# Fitting a minibinder to a sugar acetyltransferase

How can a small helical protein cover a surface that mixes oily side chains with charged ones? Nonpolar groups gain from being buried, while a charge removed from water needs a partner. That is the problem posed by this site on a bacterial dTDP-3-amino-3,6-dideoxy-alpha-D-galactopyranose 3-N-acetyltransferase.

Target sequence: MSSSQPKFKIHPLADVQTDQIGDGTTIWQFSVVLKGAKIGQNCNINALTLIENDVVLGDNVTIKSGVQVWDGLRIGDNVFVGPNVTFTNDFTPRSKQRPTDFLQTTVEHHASIGANATIIGGITIGQYAMIGAGAVVTKDVSANSLVYGNPAKQHGYVCECGIKLKNYMCENCGAQYKHEQDTIQKIEQEKR

Starting binder, 63 residues: SNRRSAIESEALMRELIAKYQAAKENGGSYEELRALQQAIIDVAEEGMAEMRSPFSRDFGIDN

In silico complex, binder last:
């Protein structure tokens, strides 16, 4: 596609108030994107989403239907956000109190968040982490972690390809990992 | 059944967005901001439900 003129596509029934949208991105019906939002290239913003003003999405992001991405969210490249995921951004909500500082939540690149998960504001979801469907995530999630449950707890590590590791090896793609303290690192498979 | 409802829904959405932005700029309370945010969501959901009616469209919603 090197000679094509890529551009973003906005469904006629969406309401999009920013032009800071990268090539190849599609925004579907009844989505609302507020002024100031920044959306990278090749994103898929499904129907019935809300993306607020102070939001930055990287490239190749998928936001499934029913998700509200409120002010302060930072979502890295290649992140998948499942349907009806709930982000929270007010640590101490009270009626009639003016919110002056929203918590910043960061979802690092290649993380996946399962359907109906709840993500408490002010945390970081590390790169390649996988959040199980329906999880209630109340603390930072380290890179490559598989977490699920309420409250979510770590139940292992996942390969960069998304499959749960067994003995730090991926049965799907053959990648092997070295476990160091609270992290894993991919062992190089190829030489020159 | 509600062709004018679709036009009225678009206008309502724009009005709600403008109110929400103004409330954010003017330091609206959490309750006010949440209510406006929810109103925006509700209008979008109503539009989607009308679109999925057996009498409104031939094609499904893209996932």
């Amino acid at each position: 596609m090197s000679s094509s003129q890529p551009k973003f596509k906005i469904h006629p029934l969406a309401d999009v108030q920013t032009d800071q949208i990268g090539d190849g991105t599609t925004i579907w019906q009844f989505s609302v994107v507020l002024k100031g939002a920044k959306i990278g290239q090749n994103c898929n913003i499904n129907a019935l989403t809300l993306i607020e003003n102070d939001v930055v999405l990287g490239d190749n992001v998928t936001i499934k239907s029913g998700v509200q991405v409120w002010d302060g969210l930072r979502i890295g490249d290649n992140v998948f956000v499942g349907p009806n995921v709930t982000f929270t951004n007010d640590f101490t909500p009270r009626s009639k109190q003016r919110p002056t500082d929203f918590l910043q939540t960061t979802v690092e690149h290649h993380a996946s968040i399962g359907a109906n998960a709840t993500i408490i504001g002010g945390i970081t979801i590390g790169q390649y982490a996988m959040i199980g469907a329906g999880a209630v995530v109340t603390k930072d999630v380290s890179a490559n972690s598989l977490v699920y449950g309420n409250p979510a707890k770590q139940h292992g590590y996942v390969c960069e390809c998304g499959i749960k590791l067994k003995n730090y090896m991926c049965e799907n793609c053959g990648a092997q990992y070295k476990h160091e303290q609270d992290t894993i690192q991919k062992i190089e498979q190829e030489k020159r | 059944s509600n062709r004018r409802s679709a036009i009225e829904s678009e206008a309502l959405m724009r009005e709600l967005i403008a109110k929400y932005q103004a409330a954010k700029e003017n330091g609206g309370s959490y309750e006010e901001l949440r209510a406006l945010q929810q109103a925006i969501i509700d209008v979008a959901e109503e539009g989607m439900a009308e679109m999925r009616s057996p009498f409104s469209r031939d094609f499904g919603i893209d996932n």

All structures and outcomes here are computed rather than measured, with each effect judged by comparing predicted interfaces. Every round mutates the incumbent, the best design so far, and is compared with it.

## Round 1: K24L

What happens when K24L puts a hydrophobic side chain on the binder's first helix?

It is predicted to weaken binding. Binder Lys24 forms salt bridges with target Glu52 and Asp71 and a hydrogen bond with target Asn53. Leucine can do neither, a likely cause, although the variant cannot be placed reliably on the target.

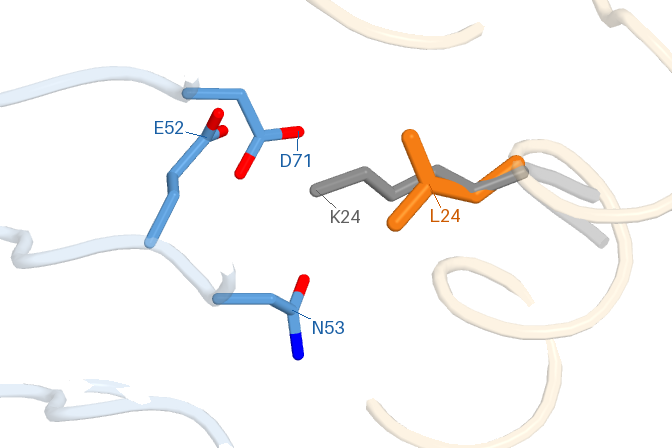
K24L is overlaid on the earlier pose near target Glu52, Asn53 and Asp71, with the old side chain gray, the new one orange and target residues blue. These views use one predicted model apiece and draw its polar contacts as dashes; only those that persist from model to model count as bonds in the text.

## Round 2: K24Y and Y30S

How does K24Y fare together with Y30S on the second helix?

Predicted affinity falls sharply. Tyrosine lacks the charge that pairs binder Lys24 with the target's acids, while binder Tyr30 only grazes target Asp90 and Pro93 to begin with. The binding geometry becomes uncertain, and this round cannot separate the mutations.

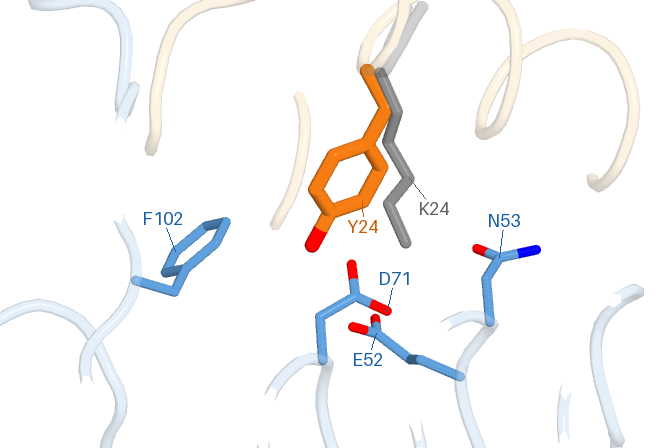
K24Y is overlaid on the earlier pose beside target Glu52, Asn53, Asp71 and Phe102.

## Round 3: K24R

What does K24R, which keeps the positive charge, do?

The variant is predicted to bind far worse. No dependable complex emerges to show why. Charge alone appears insufficient, and perhaps arginine's broad guanidinium fits poorly where lysine's compact amine meets target Glu52, Asn53 and Asp71.

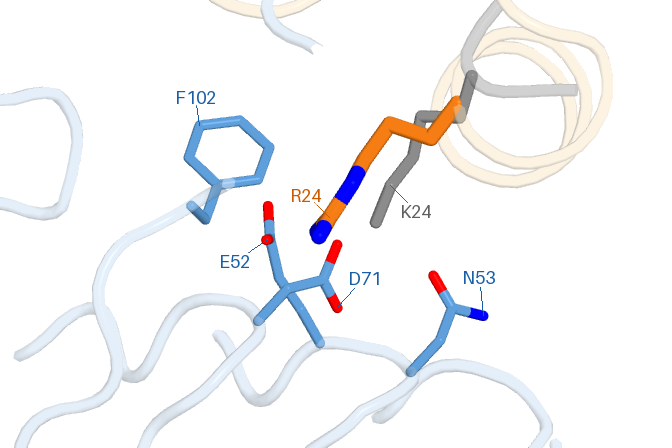
K24R is overlaid on the earlier pose among target Glu52, Asn53, Asp71 and Phe102.

## Round 4: Q21D

How does Q21D, on the first helix, affect the complex?

The predicted effect is negative, so the starting design remains the incumbent. Binder Gln21 hydrogen-bonds to target Asn53. Aspartate is shorter and brings negative charge toward an acidic region, either of which could hurt, but the variant's placement is too uncertain to tell.

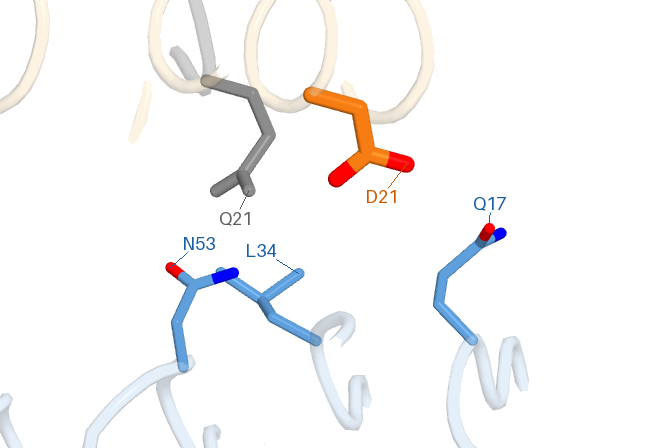
Q21D is shown with target Gln17, Leu34 and Asn53.

## Round 5: Q37K

What follows from Q37K on the second helix?

It is predicted to strengthen binding and is carried forward. Binder Gln37 hydrogen-bonds to target Glu52, whereas lysine forms a salt bridge there and rests against target Leu50 and Trp70. A charged tip on a hydrocarbon stem seems to suit this mixed surface, even though binder Ile40 loses contact with target Val32.

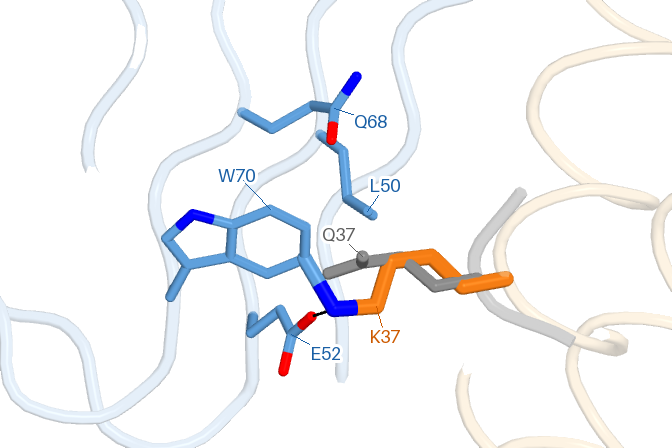
Q37K is shown with target Leu50, Glu52, Gln68 and Trp70.

## Round 6: E10A and E45K

What if E10A and E45K replace an acid on each helix?

Predicted affinity rises, and both mutations join the incumbent. Binder Glu10 merely brushes target Pro12, but alanine nestles against target Leu13 and Phe30. Binder Ala6, Ser9 and Met13 also gain contact with that ring, while position 45 only skims target Leu48 before and after.

Binder Tyr20 stops packing against target Glu52, and binder Gln21 loses its hydrogen bond to target Asn53. Closer packing around target Phe30 may outweigh these losses, but neither mutation can be credited alone.

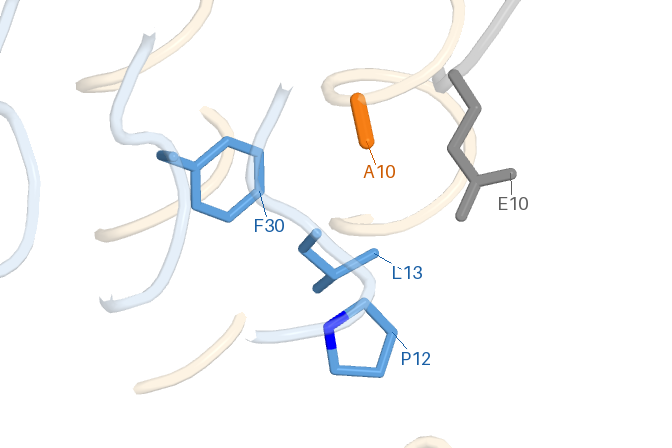
E10A is shown with target Pro12, Leu13 and Phe30.

## Round 7: I41S and K45F

How do I41S and K45F, a turn apart on the second helix, act together?

They are predicted to destabilize the complex. Binder Ile41 leans on target Gln68, whereas serine finds no lasting partner. Phenylalanine at 45 hardly reaches target Leu48, so it probably offers little compensation. Binder Gln21 regains its bond to target Asn53, but binder Ala6 leaves target Phe30.

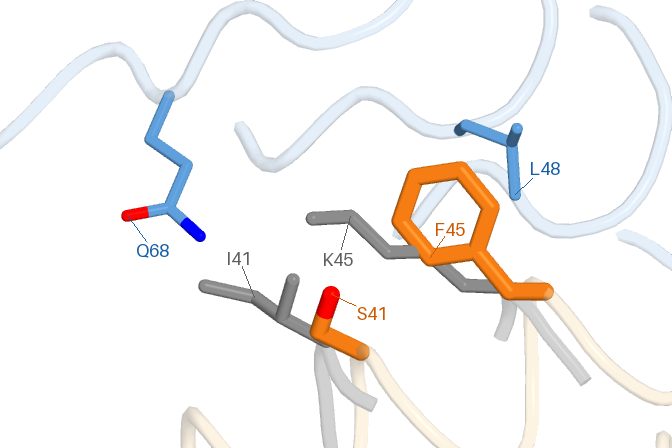
I41S and K45F are shown with target Leu48 and Gln68.

## Round 8: K45R

What does K45R do on its own?

Predicted binding is about the same, and the incumbent keeps lysine. Arginine settles against target Leu48, which lysine scarcely meets, but the closer contact brings no evident benefit.

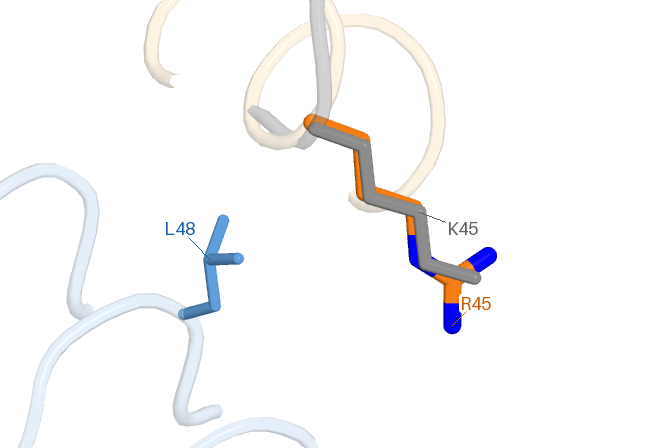
K45R is shown with target Leu48.

## Round 9: K37F

What happens when K37F exchanges a charge for an aromatic ring?

The variant is predicted to bind worse. Phenylalanine lies against target Leu50, Gln68 and Trp70 but gives up the salt bridge to target Glu52. Binder Tyr20 and Ile41 also lose their packing against target Leu34 and Gln68, respectively. The ring's contacts apparently cannot repay these losses.

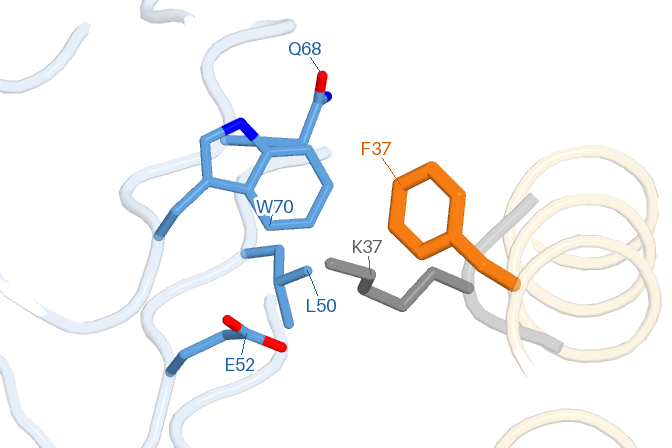
K37F is shown with target Leu50, Glu52, Gln68 and Trp70.

## Round 10: Q21Y

How does the interface respond to the larger side chain of Q21Y?

The predicted effect is strongly negative. In the incumbent, Gln21 rests on target Leu34. Tyrosine keeps that contact, adds packing against target Lys35, and hydrogen-bonds to that residue's backbone and to target Asn53.

However, binder Tyr20 loses its hydrogen bond to target Glu52, and binder Lys24 its salt bridge to target Asp71. The new ring seems to gain its contacts at the expense of more valuable ones nearby.

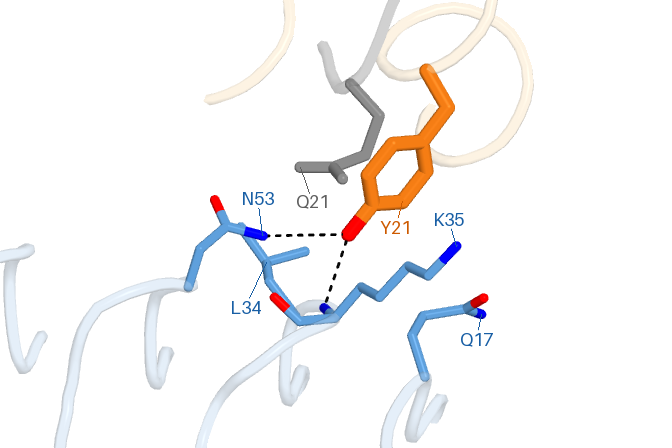
Q21Y is shown with target Gln17, Leu34, Lys35 and Asn53.

## Round 11: K24E and F59Y

What results from the charge reversal K24E combined with the loop mutation F59Y?

The pair is predicted to weaken binding. Glutamate keeps the hydrogen bond to target Asn53 but forfeits the salt bridges to target Glu52 and Asp71, which probably repel it. Binder Tyr20 also loses its bond to target Glu52.

Binder Tyr59 lacks phenylalanine's contact with target Leu13, so blame may be shared. New packing against target Gln17 and Arg98 does not rescue the variant.

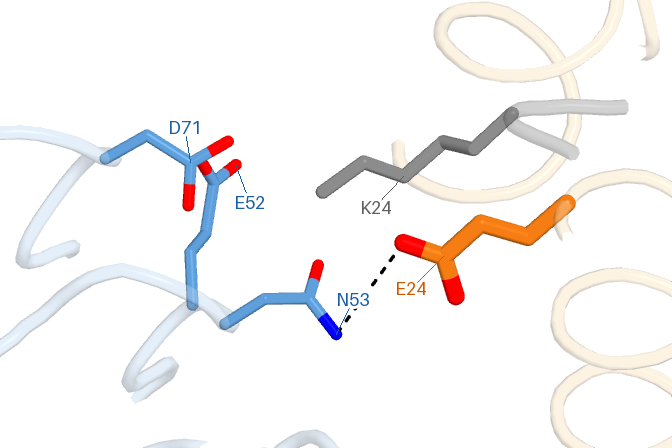
K24E is shown with target Glu52, Asn53 and Asp71.

## Round 12: Y30S

What does Y30S do without a companion mutation?

Predicted affinity holds roughly steady, and the incumbent stands. Neither side chain touches the target consistently, and the result points to K24Y as the likely culprit in round 2. Binder Ala6 leaves target Phe30 and binder Lys37 loses its salt bridge to target Glu52, a caution against resting an explanation on any single modelled contact.

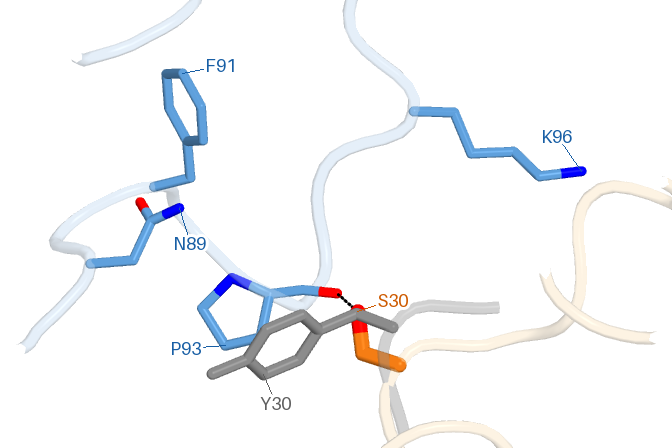
Y30S is shown with target Asn89, Phe91, Pro93 and Lys96.

## Round 13: I17V

What comes of trimming a carbon from the first helix with I17V?

It is predicted to stabilize the complex and enters the incumbent. Valine touches target Asp15 and Val32 just as isoleucine does, so its own contacts do not explain the gain.

Farther along, binder Gln21 recovers its hydrogen bond to target Asn53 and binder Glu25 forms a salt bridge with target Lys35, while binder Ala6 leaves target Phe30. The smaller side chain may let the helix settle differently.

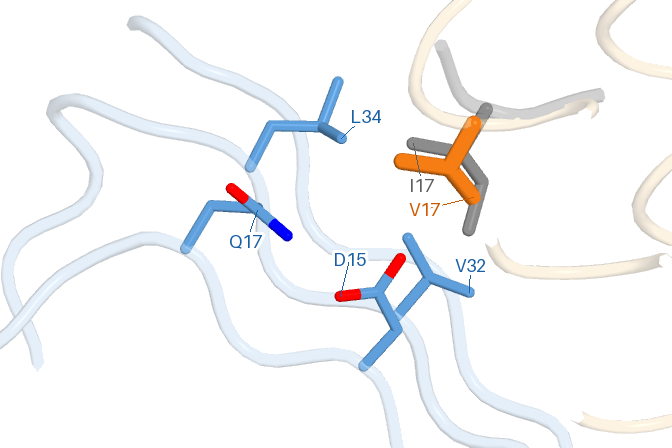
I17V is shown with target Asp15, Gln17, Val32 and Leu34.

## Round 14: Y30R

How does the added positive charge of Y30R play out?

The predicted effect is neutral, and tyrosine stays. Binder Tyr30 grazes target Arg98, whereas arginine lies against target Phe91. Together with the serine result, this suggests a tolerant position at the interface's edge.

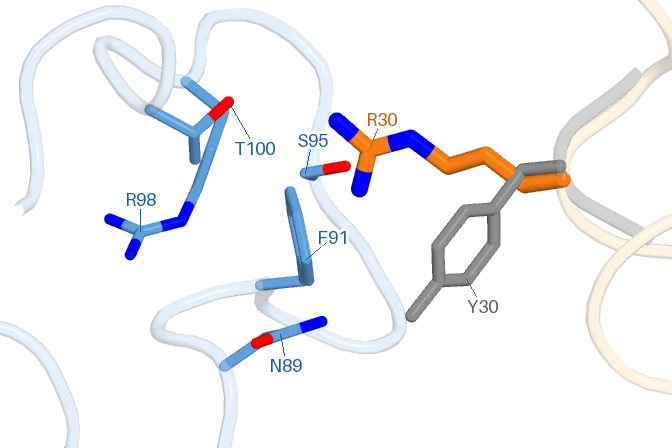
Y30R is shown with target Asn89, Phe91, Ser95, Arg98 and Thr100.

## Round 15: G60S

What happens when G60S adds a side chain in the binder's closing loop?

Predicted binding is essentially unchanged, so glycine remains. The backbone of binder Gly60 hydrogen-bonds to target Asn46, while serine makes no persistent contact. A bond from a presumably mobile tail may contribute little.

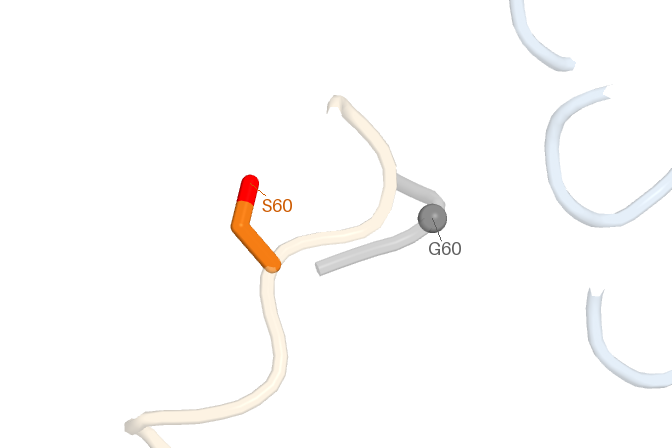
G60S is shown with the old binder overlaid on the new pose and no target residue near enough to draw.

## Round 16: K24G

What if K24G removes the side chain altogether?

Predicted affinity falls. Glycine cannot reach target Glu52, Asn53 or Asp71. Binder Ala6 and Met13 gain packing against target Phe30 and Ala14, respectively, but this apparently cannot replace lysine's polar network.

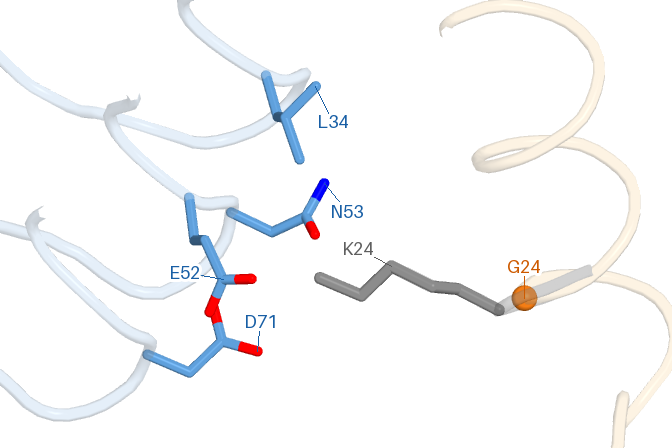
K24G is shown with target Leu34, Glu52, Asn53 and Asp71.

## What the predictions favor

The best design is the incumbent from round 13. It carries E10A, I17V, Q37K and E45K and is predicted to bind far better than the start.

Final sequence: SNRRSAIESAALMRELVAKYQAAKENGGSYEELRALKQAIIDVAKEGMAEMRSPFSRDFGIDN

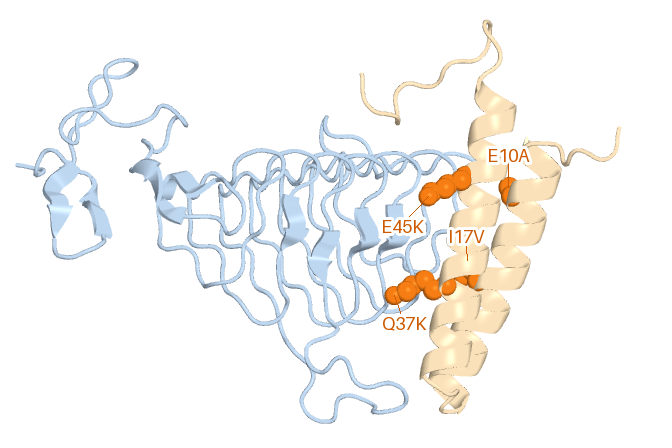
The final complex has the target in pale blue, the binder in pale orange and the side chains that differ from the start as orange spheres.

The predictions favor lysines facing the target's acids. Binder Lys24 engages target Glu52, Asn53 and Asp71, and no replacement tried matches it, even arginine. Binder Lys37 also pairs with target Glu52 while covering target Leu50. Binder Tyr20, Gln21 and Glu25 extend the polar network to target Glu52, Asn53 and Lys35, respectively.

Around target Leu13, Phe30 and Val32, the favored binder is largely nonpolar, mixing small Ala10, Val17 and Ala44 with flexible Met13, Met48 and Met51. Of these, only Val17 is tested in isolation. Binder Ile41 also seems worth keeping against target Gln68, while positions 30, 45 and 60 tolerate the single mutations tried.

The predictions disfavor replacing binder Lys24, putting aspartate or tyrosine at 21, and putting phenylalanine at 37. They warn especially against larger side chains that gain contacts while their neighbors lose them.